# Nanobody variants against ribosomal protein bS6

The target is small ribosomal subunit protein bS6 from unclassified candidate division NC10.

Target sequence: MSGMRSYELIAVYDPALSEEAVEGGIERLRGLIEKGGGQVQEVQKGGKKRLAYEIKKKREGVYVLCRFTATPAALLEVERNLRITESVLRYLSVRVEEPRARRPEGPEKAPVAQATEEAS

Starting nanobody, numbered sequentially along the chain: QVQLVETGGGLVQPGGSLRLSCTASGYTLDLYLDNWVRQAPGKGLEWLSGIYSFVGRIYYVDSVKGRFTISRDNAKNTLYLQMNSLQPDDTAVYFCARLQPESKGGSTWYWGQGTQVTVSS

Predicted structure:
Amino acid sequence: MSGMRSYELIAVYDPALSEEAVEGGIERLRGLIEKGGGQVQEVQKGGKKRLAYEIKKKREGVYVLCRFTATPAALLEVERNLRITESVLRYLSVRVEEPRARRPEGPEKAPVAQATEEAS
Amino acid sequence: QVQLVETGGGLVQPGGSLRLSCTASGYTLDLYLDNWVRQAPGKGLEWLSGIYSFVGRIYYVDSVKGRFTISRDNAKNTLYLQMNSLQPDDTAVYFCARLQPESKGGSTWYWGQGTQVTVSS
Repeated sequence: MSGMRSYELIAVYDPALSEEAVEGGIERLRGLIEKGGGQVQEVQKGGKKRLAYEIKKKREGVYVLCRFTATPAALLEVERNLRITESVLRYLSVRVEEPRARRPEGPEKAPVAQATEEAS
Repeated sequence: QVQLVETGGGLVQPGGSLRLSCTASGYTLDLYLDNWVRQAPGKGLEWLSGIYSFVGRIYYVDSVKGRFTISRDNAKNTLYLQMNSLQPDDTAVYFCARLQPESKGGSTWYWGQGTQVTVSS
């Protein structure tokens, strides 16, 4: 309980994977989360979706969104697993409703407050 | 790598509206979290809203729910913030920020230089 955080993870799988292979990957991540004392709260499996980028190799991917609770250490294990998995093209994890861990540090220097002058 | 440029700020009367834009240049990736953050004079950063690149999942801080709307035009690689019913305490420099994975390891925050919004009579 103490140290548990809420996270969202989006993983993009190689579109050539079978549904069974994608499901196996999801179950592996669930196992890692639960082994660390966390809980998977939502899994949303999308079909193939067009990627919104100009990469010349793949224009599609299989998206999986997973919302879960975990310790930061368990999240690191999940991320390590995704990083070494050849069929995972991309992943992004975000702590939800976390005011400090998801609040990026501002730019090294915020623009000087010329806002005290009328900007037009 | 990625450069973000905000536009659309300015001076507006209380109750007014503005639409901010943030255009990304450089590499366009398929997965990222785009955000709006503001900094009022003499205060720290306040996180307002975020939107994923592919998924329609959107987040707002309570103080702007119902007044502000985040959206994206993926074809233009542009993030928007529609701000309605503006009040003097919305006066701030507004930044866009993008969290984006780097290769298959880690992720990086990119920040724009900000655009000034001033709400006063």

All structures and outcomes here are computed predictions, unconfirmed by experiment.

## The target's strands near I10

Does the L31W variant show enhanced affinity over the starting baseline? No, predicted affinity is diminished. Binder L31, in CDR1, nestles against target I10, R90, Y91 and L92. With tryptophan the binder cannot be placed reliably, perhaps because the ring is too bulky.

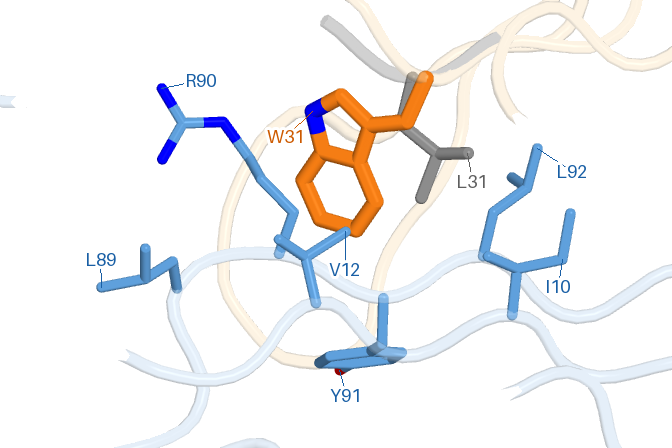
L31W laid onto the baseline pose near target I10, R90, Y91 and L92, with the old side chain gray, the new one orange and target residues blue. The close-ups each come from a single predicted structure, whose polar contacts are dashed; the description keeps to bonds found in a majority of the models.

What does L31Y do to binding? It weakens predicted binding. Leucine's contacts again give way to an uncertain pose, suggesting that this patch prefers a compact aliphatic side chain to an aromatic one.

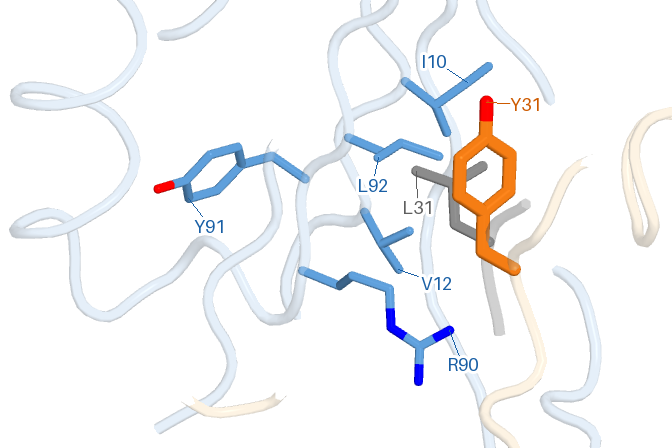
L31Y beside target I10, V12, R90, Y91 and L92.

If V55I and G106D go into the binder, is the complex more or less stable? More stable, as modelled, and both join the baseline. Binder I55 keeps valine's contact with target L65 but loses I10. Binder D106 only grazes target R83, while binder K104 gains packing against target V88 and Y91. Neither swap can be credited alone.

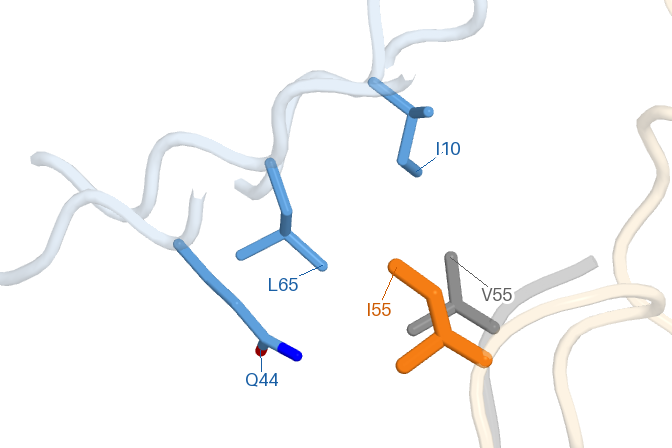
V55I beside target I10, Q44 and L65.

Should a variant with L31K, Y59P and L99G be prioritized? No, predicted binding falls sharply. In the baseline, both leucines touch target L92, and binder Y59 hydrogen-bonds to target E8 and R67. The variant has no dependable pose, plausibly because it sacrifices both nonpolar packing and polar bonds.

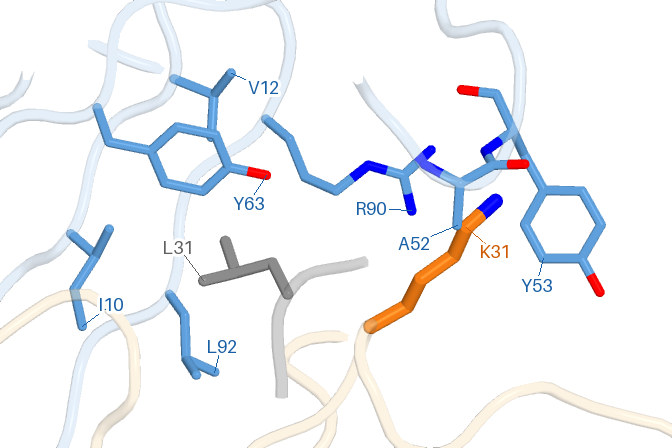
L31K laid onto the baseline pose near target I10, V12, Y63 and L92.

## The polar patch around target E8

Should Y52K with R57S leave binding intact, or change it? The prediction is a change for the worse. Binder K52 replaces tyrosine's hydrogen bond to target E8 with a salt bridge and a bond to its backbone. Binder S57 also bonds to E8, but lacks arginine's salt bridges to target E8 and E42 and its bond to Q44. The pose shifts, and the new bonds apparently fail to compensate.

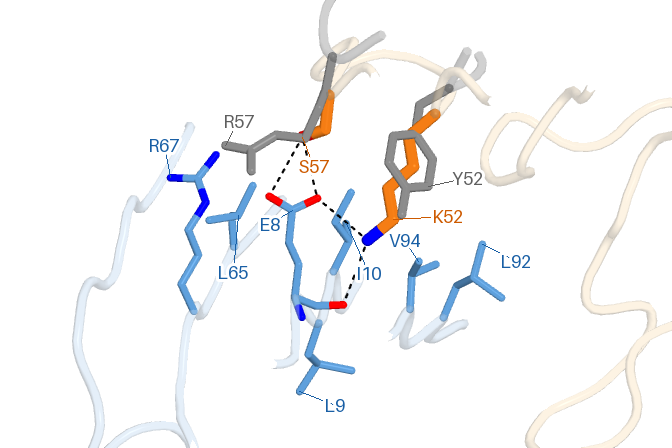
Y52K and R57S near target E8, I10, L65 and V94.

How do R57F and G105H rate as a modification? Most likely harmful to predicted binding. Phenylalanine cannot reproduce binder R57's salt bridges, and histidine adds bulk where binder G105 skims target R83 and Y91. Either could matter, but the variant's placement is too uncertain to tell.

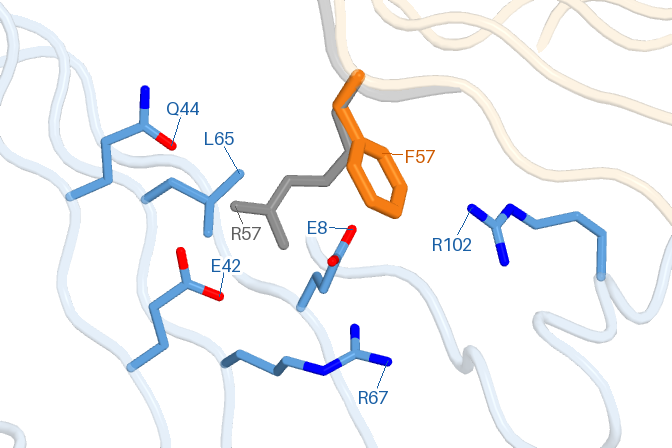
R57F laid onto the baseline pose near target E8, E42, Q44 and R67.

Does the variant with L33A, Y59T and G105R show enhanced affinity? No, computed affinity is diminished, and no reliable pose emerges. Shorter side chains may forfeit binder L33's packing against target V94 and binder Y59's bonds to target E8 and R67. The arginine may also crowd CDR3.

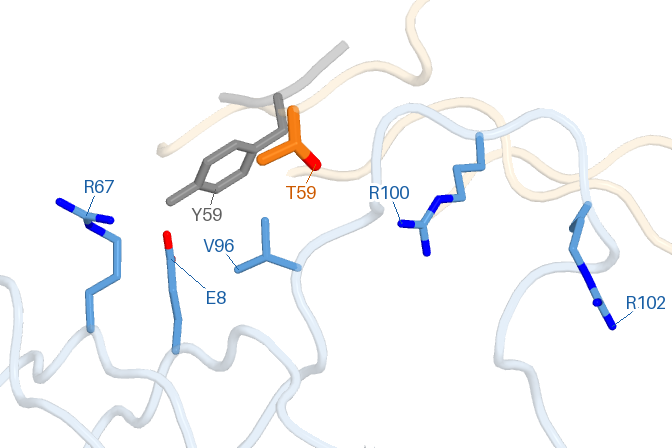
Y59T near target E8, R67, V96 and R102.

What do L33D and Y59N do to binding? They are predicted to weaken it. Binder D33 still touches target V94 and adds a salt bridge to R102, but binder N59 loses tyrosine's bonds to target E8 and R67. As the pose shifts, binder Y52 and R57 also lose polar contacts, which may outweigh the added charge pair.

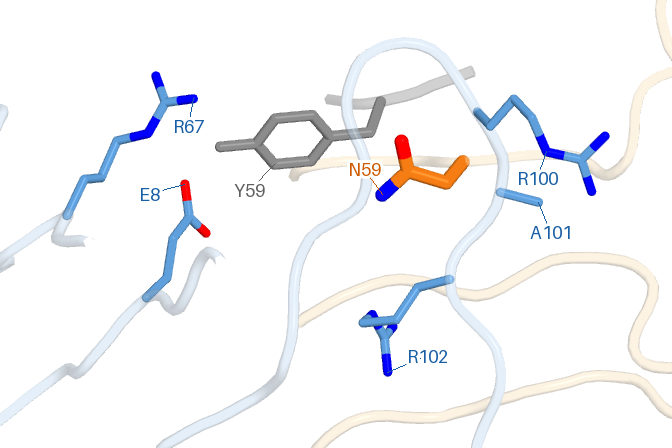
Y59N near target E8, R67 and R102.

## Contacts around target Y63, R83 and R90

With L29S, F54G and G105S, is the complex more or less stable? It is predicted to be more stable, and all three enter the baseline. Binder S29 and G54 largely give up packing against target R90 and Y63, respectively, while binder S105 settles against target R83. In the shifted pose, binder Y52 reaches target L65 and binder R57 loses its salt bridge to target E8. These contacts do not readily explain the gain.

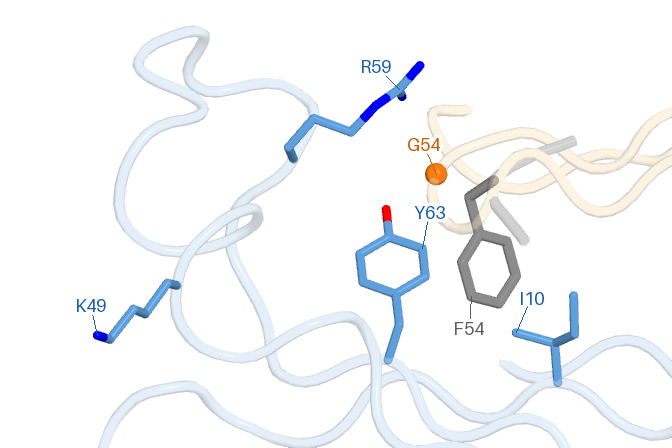
F54G near target I10, K49, R59 and Y63.

Should R57L with K104D be prioritized? No, modelled binding falls. Binder K104 hydrogen-bonds to the backbone of target L82, R83, T85 and V88, around a helix end. Aspartate cannot donate those bonds and makes only glancing contact. Binder L57 likewise loses arginine's links to target E42 and Q44, and the pose moves.

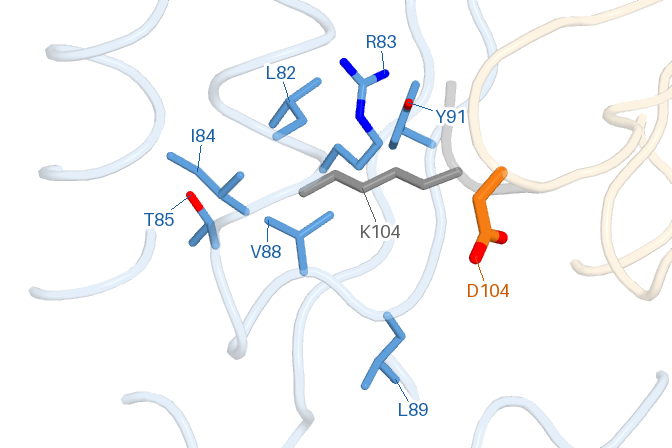
K104D near target L82, R83, T85 and V88.

Should S105G leave binding intact, or change it? It changes predicted binding for the better, so glycine returns to the baseline. Serine's packing against target R83 disappears, but binder D106 now forms a salt bridge with that arginine. The backbone of binder S103 bonds to target R90, and binder L99 reaches target V94. Glycine's flexibility may let CDR3 settle, and the earlier gain probably comes from L29S, F54G or both.

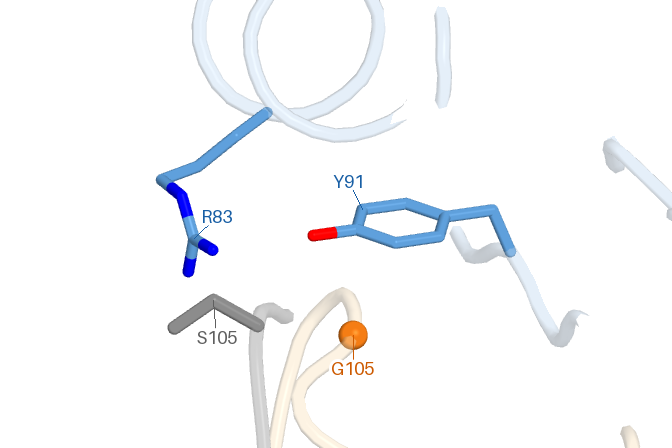
S105G beside target R83 and Y91.

How do P101E and K104Q rate? Harmful, most likely, to computed binding. Binder E101 gains a salt bridge to target R90, which proline only brushes. However, the pose shifts, and binder Q104 replaces lysine's network with just a bond from its own backbone to target R83. A neutral amide seems a poor substitute for an ammonium group among carbonyls.

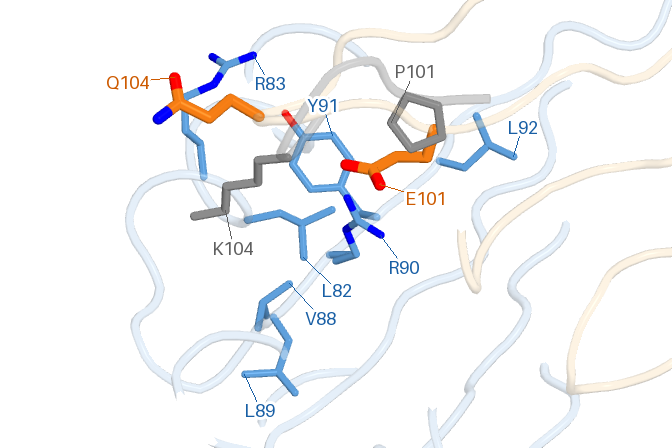
K104Q and P101E near target R83, V88, R90 and L92.

## From target L92 to the tail

Does the Y32P variant show enhanced affinity? No, predicted affinity is greatly diminished. Binder Y32 hardly meets target L92, and proline makes no lasting contact, so the effect looks indirect. Proline may distort CDR1 and disturb neighboring loops: binder S103 and K104 lose their backbone bonds to target R90 and Y91, respectively.

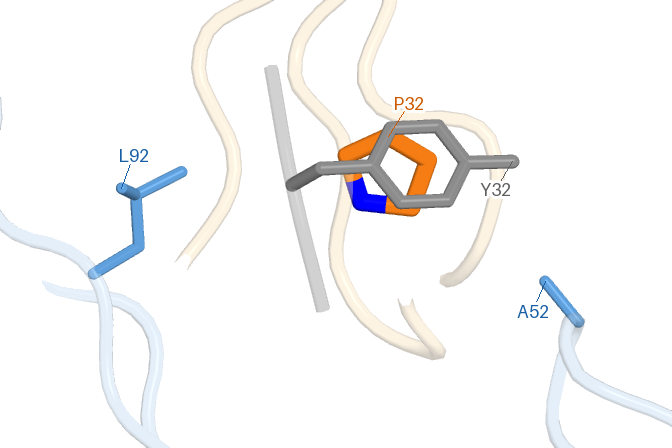
Y32P near target A52 and L92.

What do P101A, E102P and D106S do to binding? They weaken it greatly in the prediction. Binder A101 gains packing against target L92 and binder P102 brushes target R90, but binder S106 loses the salt bridge to target R83. The pose shifts, and binder S103 and K104 shed hydrogen bonds, perhaps because relocating the proline reshapes CDR3.

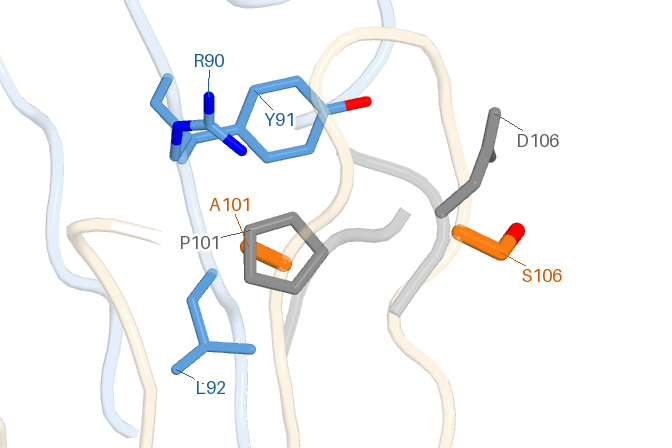
P101A and D106S near target R90, Y91 and L92, with the old binder laid onto the new pose.

If D30L, L31D and Y32F go in, is the complex more or less stable? Far less stable, as modelled, with no trustworthy pose. Leucine cannot keep binder D30's salt bridge to target R59, and aspartate puts charge where binder L31 meets target I10, V12 and L92. Binder Y32F removes only a hydroxyl, though its share cannot be separated.

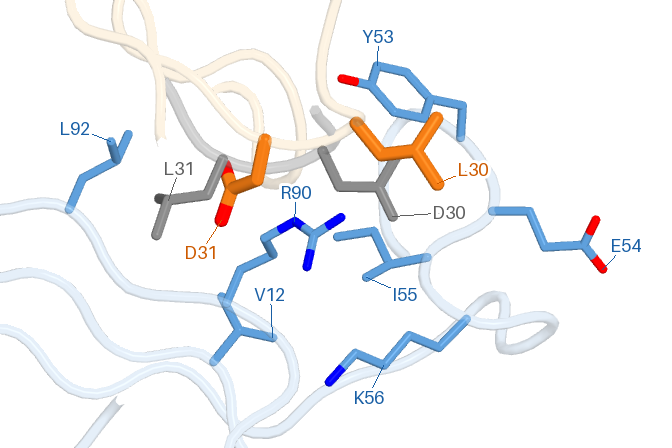
L31D and D30L near target V12, Y53, R90 and L92.

Should N35F, G105K and W109Y be prioritized? No, expected binding falls steeply. Binder F35 gains packing against target P104, binder Y109 keeps tryptophan's contacts with target G106 and P107, and binder K105 finds no steady partner. Binder W47, R57 and L99 lose contacts elsewhere, but the local changes do not explain so large a drop.

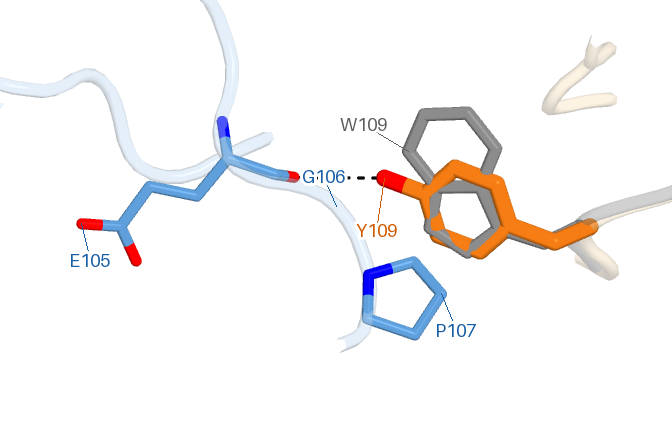
W109Y beside target E105, G106 and P107.

## The whole interface

The best design carries L29S, F54G, V55I and G106D. It ranks far above the start in predicted binding, with a confidently modelled interface.

Final sequence: QVQLVETGGGLVQPGGSLRLSCTASGYTSDLYLDNWVRQAPGKGLEWLSGIYSGIGRIYYVDSVKGRFTISRDNAKNTLYLQMNSLQPDDTAVYFCARLQPESKGDSTWYWGQGTQVTVSS

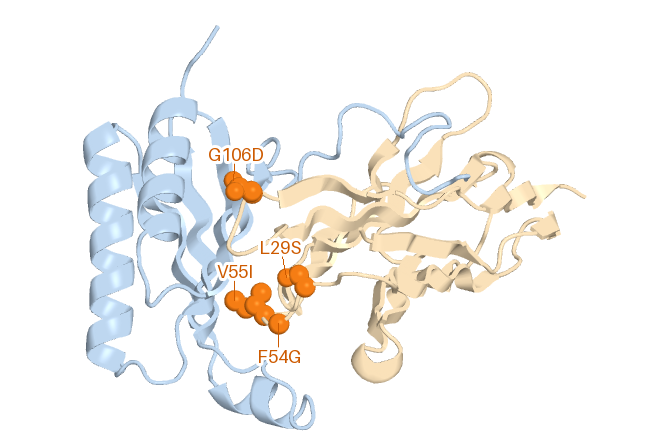
The final complex, with the target pale blue, the binder pale orange and side chains that differ from the start as orange spheres.

The predictions favor nonpolar packing across the target's strands: binder L31 against target I10, V12 and L92, binder L33 and L99 against target V94, and binder I55 against target L65. Alongside, they favor tyrosines at binder 52 and 59 for bonding to target E8, and arginine at binder 57 for target E42 and Q44. Lysine at binder 104 suits the backbone around the target's helix end, while aspartates at binder 30 and 106 pair with target R59 and R83.

They also favor small residues at binder 29 and 54, and glycine at 105. Single swaps argue against large aromatics at binder 31, proline at 32 and serine at 105. Combined swaps suggest, less directly, avoiding charge at binder 31, bulk at 105, a relocated CDR3 proline, and replacement of binder R57, Y59 or K104.